User: The target is UPF0102 protein DBX63_05305, from Clostridia.

Target sequence: MNRRELGALGEALALRYMQERGFVLLAKNYRALRCEIDLVLRDGKTIVFAEVKTRAASSAYGLGREAVTAAKQRNIAKAAAAYLAAYSLYDACVRFDVLEVDAANNSVTHIPGAFTL

Starting nanobody: QVQLQESGGGLVQAGGSLTLSCAVSGLTSSLKIVGWFRQAPGKEREFVAAIGWSGGSTYYTDSVKGRFTISRDNAKNTVFLQMNSLKPEDTAVYYCAATRYRLGGLPGFPELYSYWGQGTQVTVSS

Here is the predicted structure of the unmutated complex.
């Protein structure tokens, strides 16, 4: 499976996982200011901006848990600010999540509030 | 509709202290968080500290924990940053910023702040 196919599978698995848990999809692959957010979701009154990280091979050591870099977090925050403004979401509760997908096992690990400081 | 004015910057020797003030005026009832960011020449603007506008939680970047204290004077709509044990690497322009978003543990993203002061220079000599 090439990288493009793996990424698409990972996003599909992550989205299904979140929808089964009551999250509402607002946007997929949202682009603004040359930045991209993999999933924009609603959890009640909270707008959740989620980064999907997909691995082809499972790892007992958590090697696929490489942190989202500070630069990536900043880029996601830029696109999130654009989303909030475009949809007039001025008083929203805002959260940034990571969804780690193990494509070999079709499993998803949800890390809520993964961006701090 | 919301204005922020920093004051209290200046030149200080390493190991010294300064207190920065941010006077907040205008339509302040919608604000959720006020914070301090800093920018050294040639570097990205970085988070320093934040406080809930109505009280509550304070947040600090790791490099200032134990040295800096953020506080708010409710009567004066003023936020303070007490900076102790200053180091040359603390040299920067310090900006006060405010947001109407409920950010929880996420106060460190300048892109989520809608209102900014003009900045006050802090210079720490060795």

Model: Every structure and outcome here reflects a prediction model's view of the interface, not a laboratory measurement.

User: Is Y101->H with L112->Y a gain-of-affinity change in the binder?

Model: No, it sharply reduces predicted affinity. In the starting binder's CDR3 loop, Y101 rests against target L84, Y90 and V94, and L112 against target A81 and F96. The variant cannot be placed reliably on the target. A smaller, more polar ring at 101 or extra bulk at 112 may spoil this hydrophobic fit.

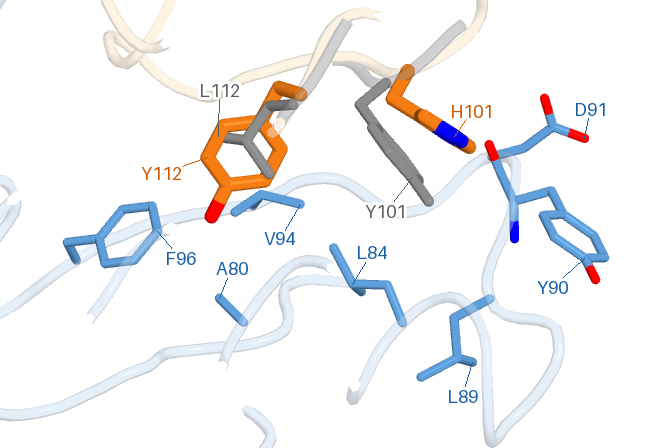
Y101->H and L112->Y overlaid on the earlier pose, with old side chains gray, new ones orange and target residues, including L84, Y90 and F96, blue. Each close-up shows one of several predicted models, with close polar atoms joined by dashes; the text counts only contacts that most of the models share.

User: Does L106->I with G108->K impair binding?

Model: Yes, predicted binding is impaired. In CDR3, L106 grazes target T116, whereas I106 makes no lasting contact. K108 turns glycine's light touch on target L117 into a backbone hydrogen bond. Nearby packing shifts both ways: binder L103 gains target V94, for example, but binder F109 loses target F115 and binder L112 loses target A81. The losses may outweigh the gains.

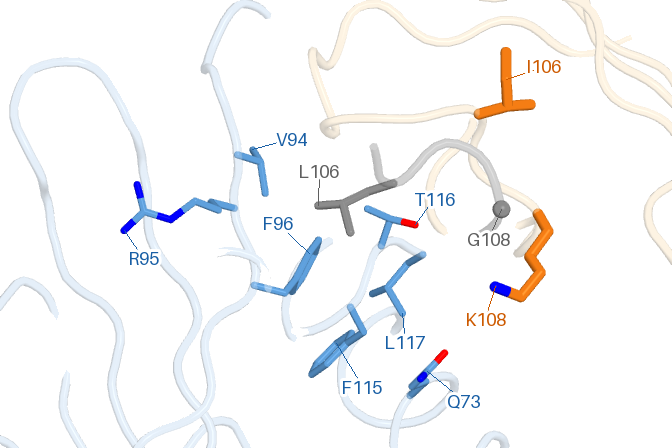
L106->I and G108->K beside target F115, T116 and L117.

User: Characterise the effect of F109->V on binding.

Model: Unfavourable: modelled binding suffers. This CDR3 phenylalanine spans target Q73, A77 and F115, while valine meets only target L117. Binder E111 also loses target A77. Valine seems too short to bridge the target's helix and loop.

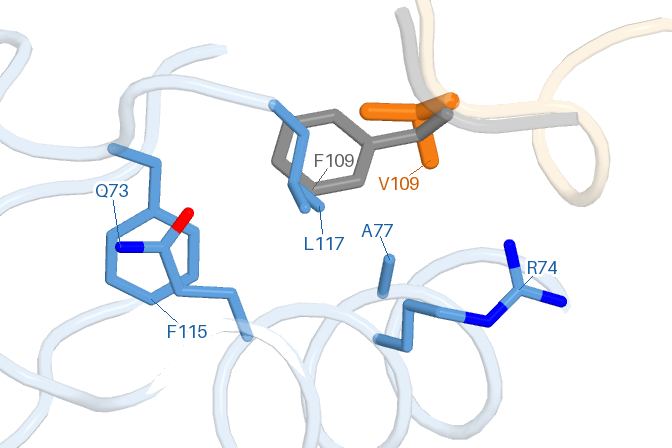
F109->V with target Q73, A77, F115 and L117.

User: Does the Y59->W variant bind less well than the best design so far?

Model: No, it is predicted to bind about as well. Neither ring at this CDR2 position keeps in contact with the target, which probably explains the tolerance. The starting nanobody remains the best design so far.

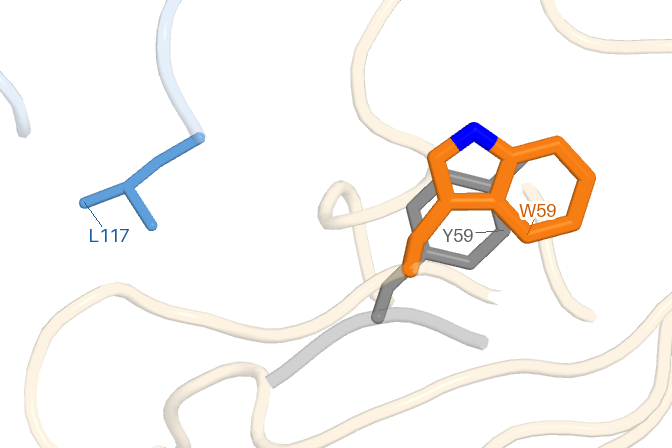
Y59->W with target L117.

User: Predict the direction in which G105->D with L106->K shifts affinity.

Model: Upward; predicted affinity rises, and both CDR3 mutations are kept. Where L106 only brushes target T116, K106 hydrogen-bonds to the backbone of target G113 and F115. Lysine's long, amine-tipped side chain suits exposed backbone carbonyls. Position 105 makes no stable contact before or after, though this step cannot separate the two mutations' effects.

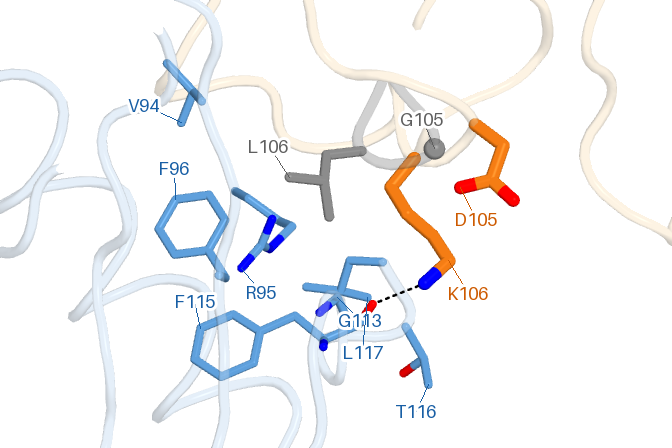
G105->D and L106->K near target G113, F115 and T116.

User: On that new background, does R100->I with L112->I gain affinity?

Model: No, computed affinity falls steeply. In CDR3, R100 lies against target Y90, hydrogen-bonds to its backbone and forms a salt bridge with target D91, while L112 meets target A81 and F96. No dependable pose emerges for the variant. Isoleucine cannot supply arginine's charge, and its branching near the backbone may fit poorly at 112.

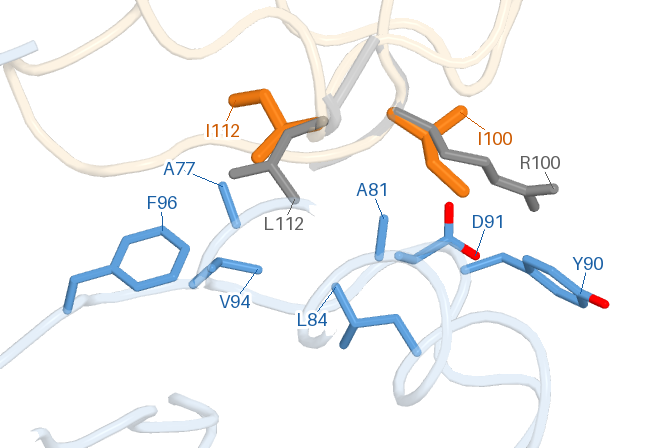
R100->I and L112->I overlaid on the earlier pose, with target A81, Y90, D91 and F96.

User: Does F109->K with L112->F impair binding?

Model: Yes, predicted binding is severely impaired. Binder F109 now covers target A77, F96, F115 and L117, and binder L112 shares F96 with it. After the mutations, the binder's placement is uncertain. Putting a charge on this nonpolar patch could be costly, as could crowding position 112 with a ring.

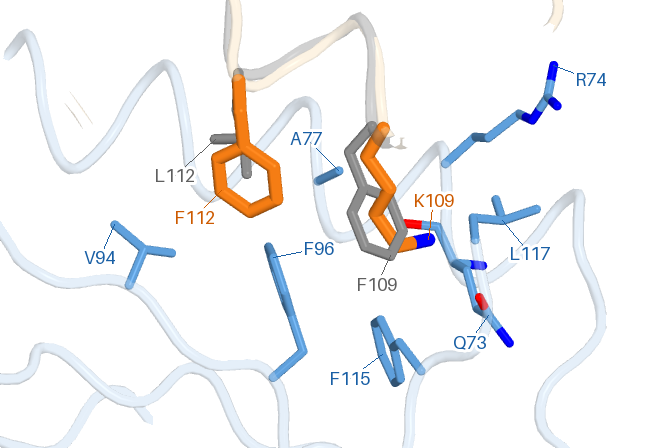
F109->K and L112->F overlaid on the earlier pose, with target A77, F96 and F115.

User: How would you characterise G52->S with R102->N?

Model: Favourable: modelled binding improves, and both carry forward. Position 52 in CDR2 has no persistent target contact either way. In CDR3, N102 keeps arginine's backbone-to-backbone hydrogen bonds with target A92 and V94 and its packing against target C93. Elsewhere, binder K106 gains target L117, binder F109 gains target Q73, and binder E111 loses target R74. These shifts do not clearly explain the improvement.

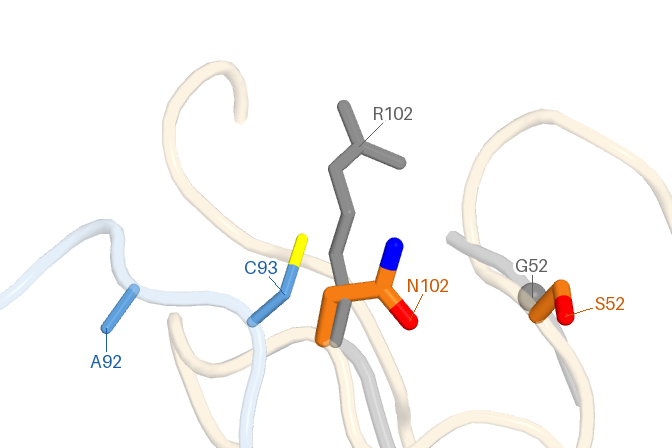
The G52->S and R102->N variant, with target A92 and C93.

User: Does the L103->W variant bind less well than the best design so far?

Model: Yes, it is expected to bind far less well. In CDR3, leucine touches target V94, and tryptophan reaches both V94 and F96. However, binder Y101 loses target V94, and binder K106 loses its hydrogen bond to target G113 and its contact with target L117. The large ring appears to gain its contact by displacing its neighbours, so leucine stays.

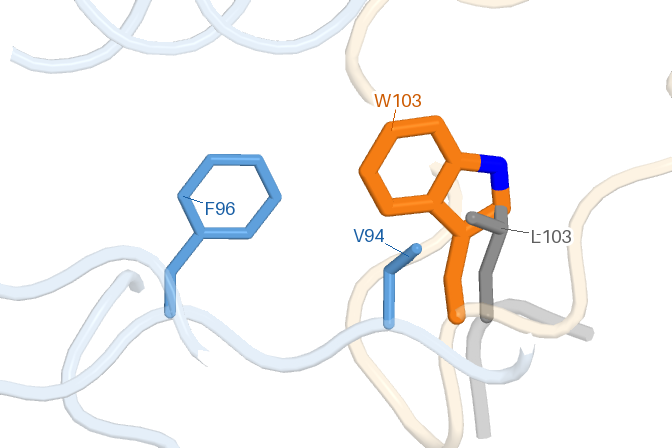
L103->W with target V94 and F96.

User: Which way does G108->H shift affinity?

Model: Upward; affinity is predicted to rise, and H108 is kept. Glycine only skims target L117, whereas histidine packs against target T116 and L117 and hydrogen-bonds to the backbone of F115 and T116. Binder K106 gives up its hydrogen bonds to target G113 and F115 and its L117 contact, now simply leaning on G113. A ring that both packs and hydrogen-bonds apparently more than repays that loss.

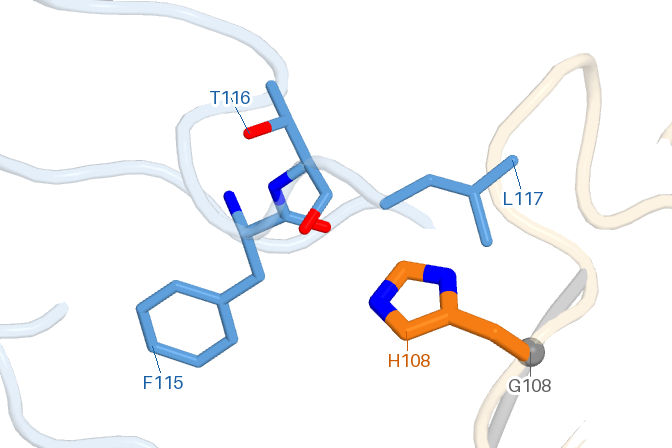
G108->H with target F115, T116 and L117.

User: Is H108->F with L112->S a gain-of-affinity change?

Model: No, it greatly reduces predicted affinity. With no trustworthy pose, the new contacts are unknown. Phenylalanine's ring cannot make histidine's hydrogen bonds to a target backbone, and small, polar serine is a poor substitute for leucine against target A81 and F96. Either could account for the drop.

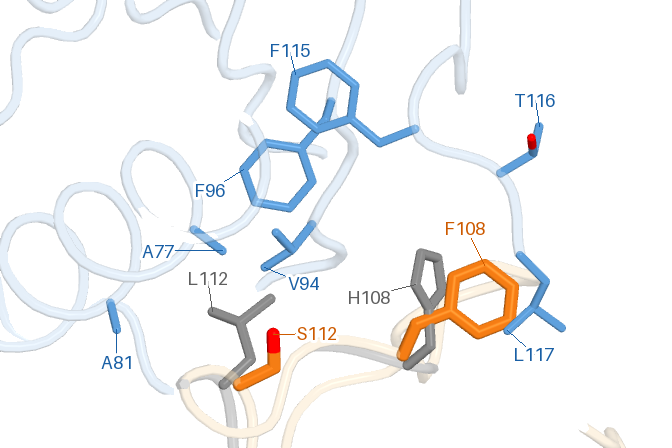
H108->F and L112->S overlaid on the earlier pose, with target A81, F96, F115 and T116.

User: Does K106->N with F109->Y impair binding?

Model: Yes, computed binding weakens. K106 lies along target G113, F115 and T116, but the shorter N106 hardly reaches that loop. Y109 keeps most of phenylalanine's packing and adds hydrogen bonds to target Q73 and the F115 backbone, while contact with target R74 passes to binder E111. Lost packing at 106, or the cost of burying a hydroxyl, may outweigh the new bonds.

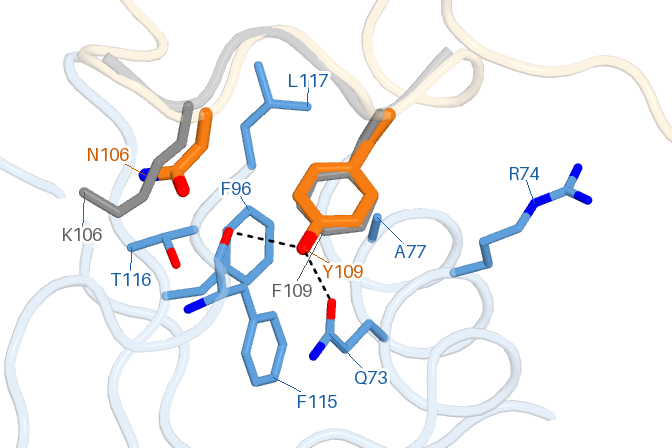
K106->N and F109->Y with target Q73, R74, F115 and T116.

User: Characterise the effect of D105->Q with L112->I.

Model: Strongly unfavourable: predicted binding suffers badly. Binder D105 only grazes target L117, while binder L112 sits against target A81 and F96. The variant finds no convincing placement. Both steps containing L112->I fare this way, suggesting that leucine's shape matters, although neither tests it alone.

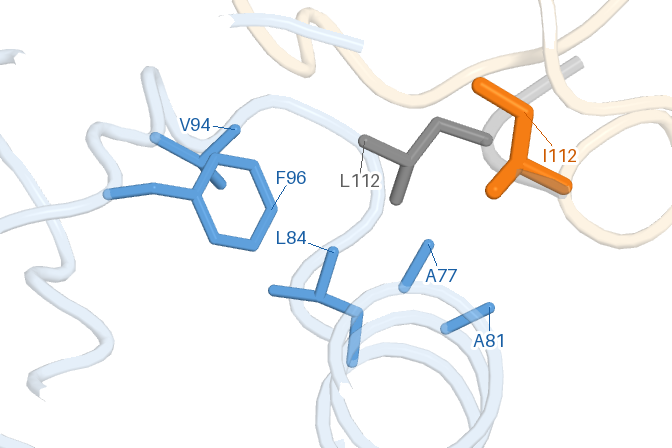
L112->I with target A81, L84 and F96.

User: Does the variant with R100->G and L103->P bind less well than the best design so far?

Model: Yes, far less well in the prediction. Beforehand, R100 contacts target Y90 and L103 contacts target V94; afterwards, the pose is too uncertain to read. Glycine adds flexibility and proline restricts the backbone, so together they may distort the stretch where binder N102 pairs with the target's strand.

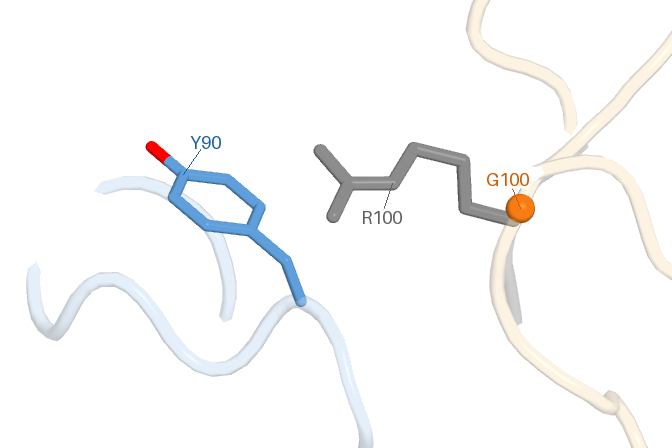
R100->G overlaid on the earlier pose, with target Y90.

User: Predict the direction in which R100->P with Y101->F shifts affinity.

Model: Downward; modelled affinity drops, and neither is kept. P100 still meets target Y90, and F101 retains target L84 and Y90, but both F101 and binder L103 lose target V94. A new salt bridge between binder K32 and target D91 apparently does not compensate. Proline's rigidity or the missing hydroxyl may shift the loop.

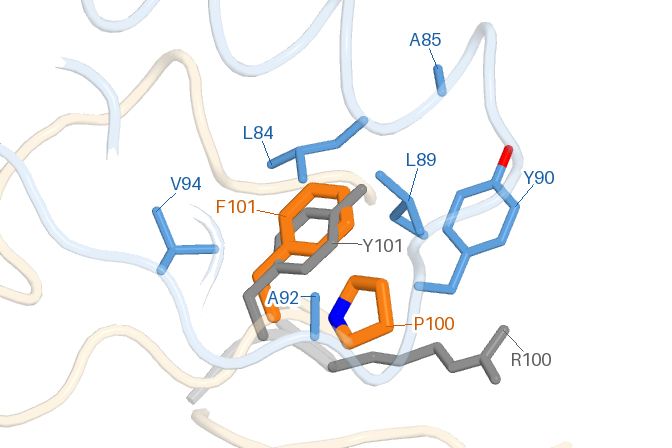
R100->P and Y101->F with target L84, Y90 and V94.

User: Which design is best overall?

Model: The one carrying G52->S, R102->N, G105->D, L106->K and G108->H. It is predicted to bind far better than the start, with a confidently modelled interface.

Final sequence: QVQLQESGGGLVQAGGSLTLSCAVSGLTSSLKIVGWFRQAPGKEREFVAAISWSGGSTYYTDSVKGRFTISRDNAKNTVFLQMNSLKPEDTAVYYCAATRYNLGDKPHFPELYSYWGQGTQVTVSS

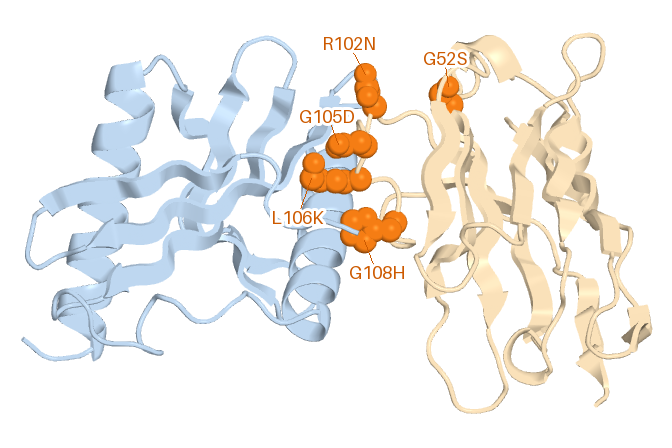
The final complex, with the target pale blue, the binder pale orange and side chains that differ from the start as orange spheres.

User: What does this target want from a binder?

Model: The predictions favour a CDR3 with closely fitted hydrophobic side chains: tyrosine at 101 against target L84, Y90 and V94, leucine at 103 against V94, phenylalanine at 109 between the target's helix and F115, and leucine at 112 against target A81 and F96.

Around these, they favour polar residues along the target's backbone. Binder N102 pairs through its main chain with target A92 and V94, while a long lysine at 106 and a hydrogen-bonding histidine at 108 engage the target loop from G113 to L117. Binder R100 covers target Y90, and binder E111 meets target A77 and K78. From the framework, F47 touches target L117 and E44 forms a salt bridge with target R74.

The predictions disfavour tryptophan's bulk at 103 and shrinking 109 to valine. Every replacement of binder R100, Y101 or L112 also lowers predicted binding, though always alongside another mutation. New contacts that cost established packing are best treated with caution.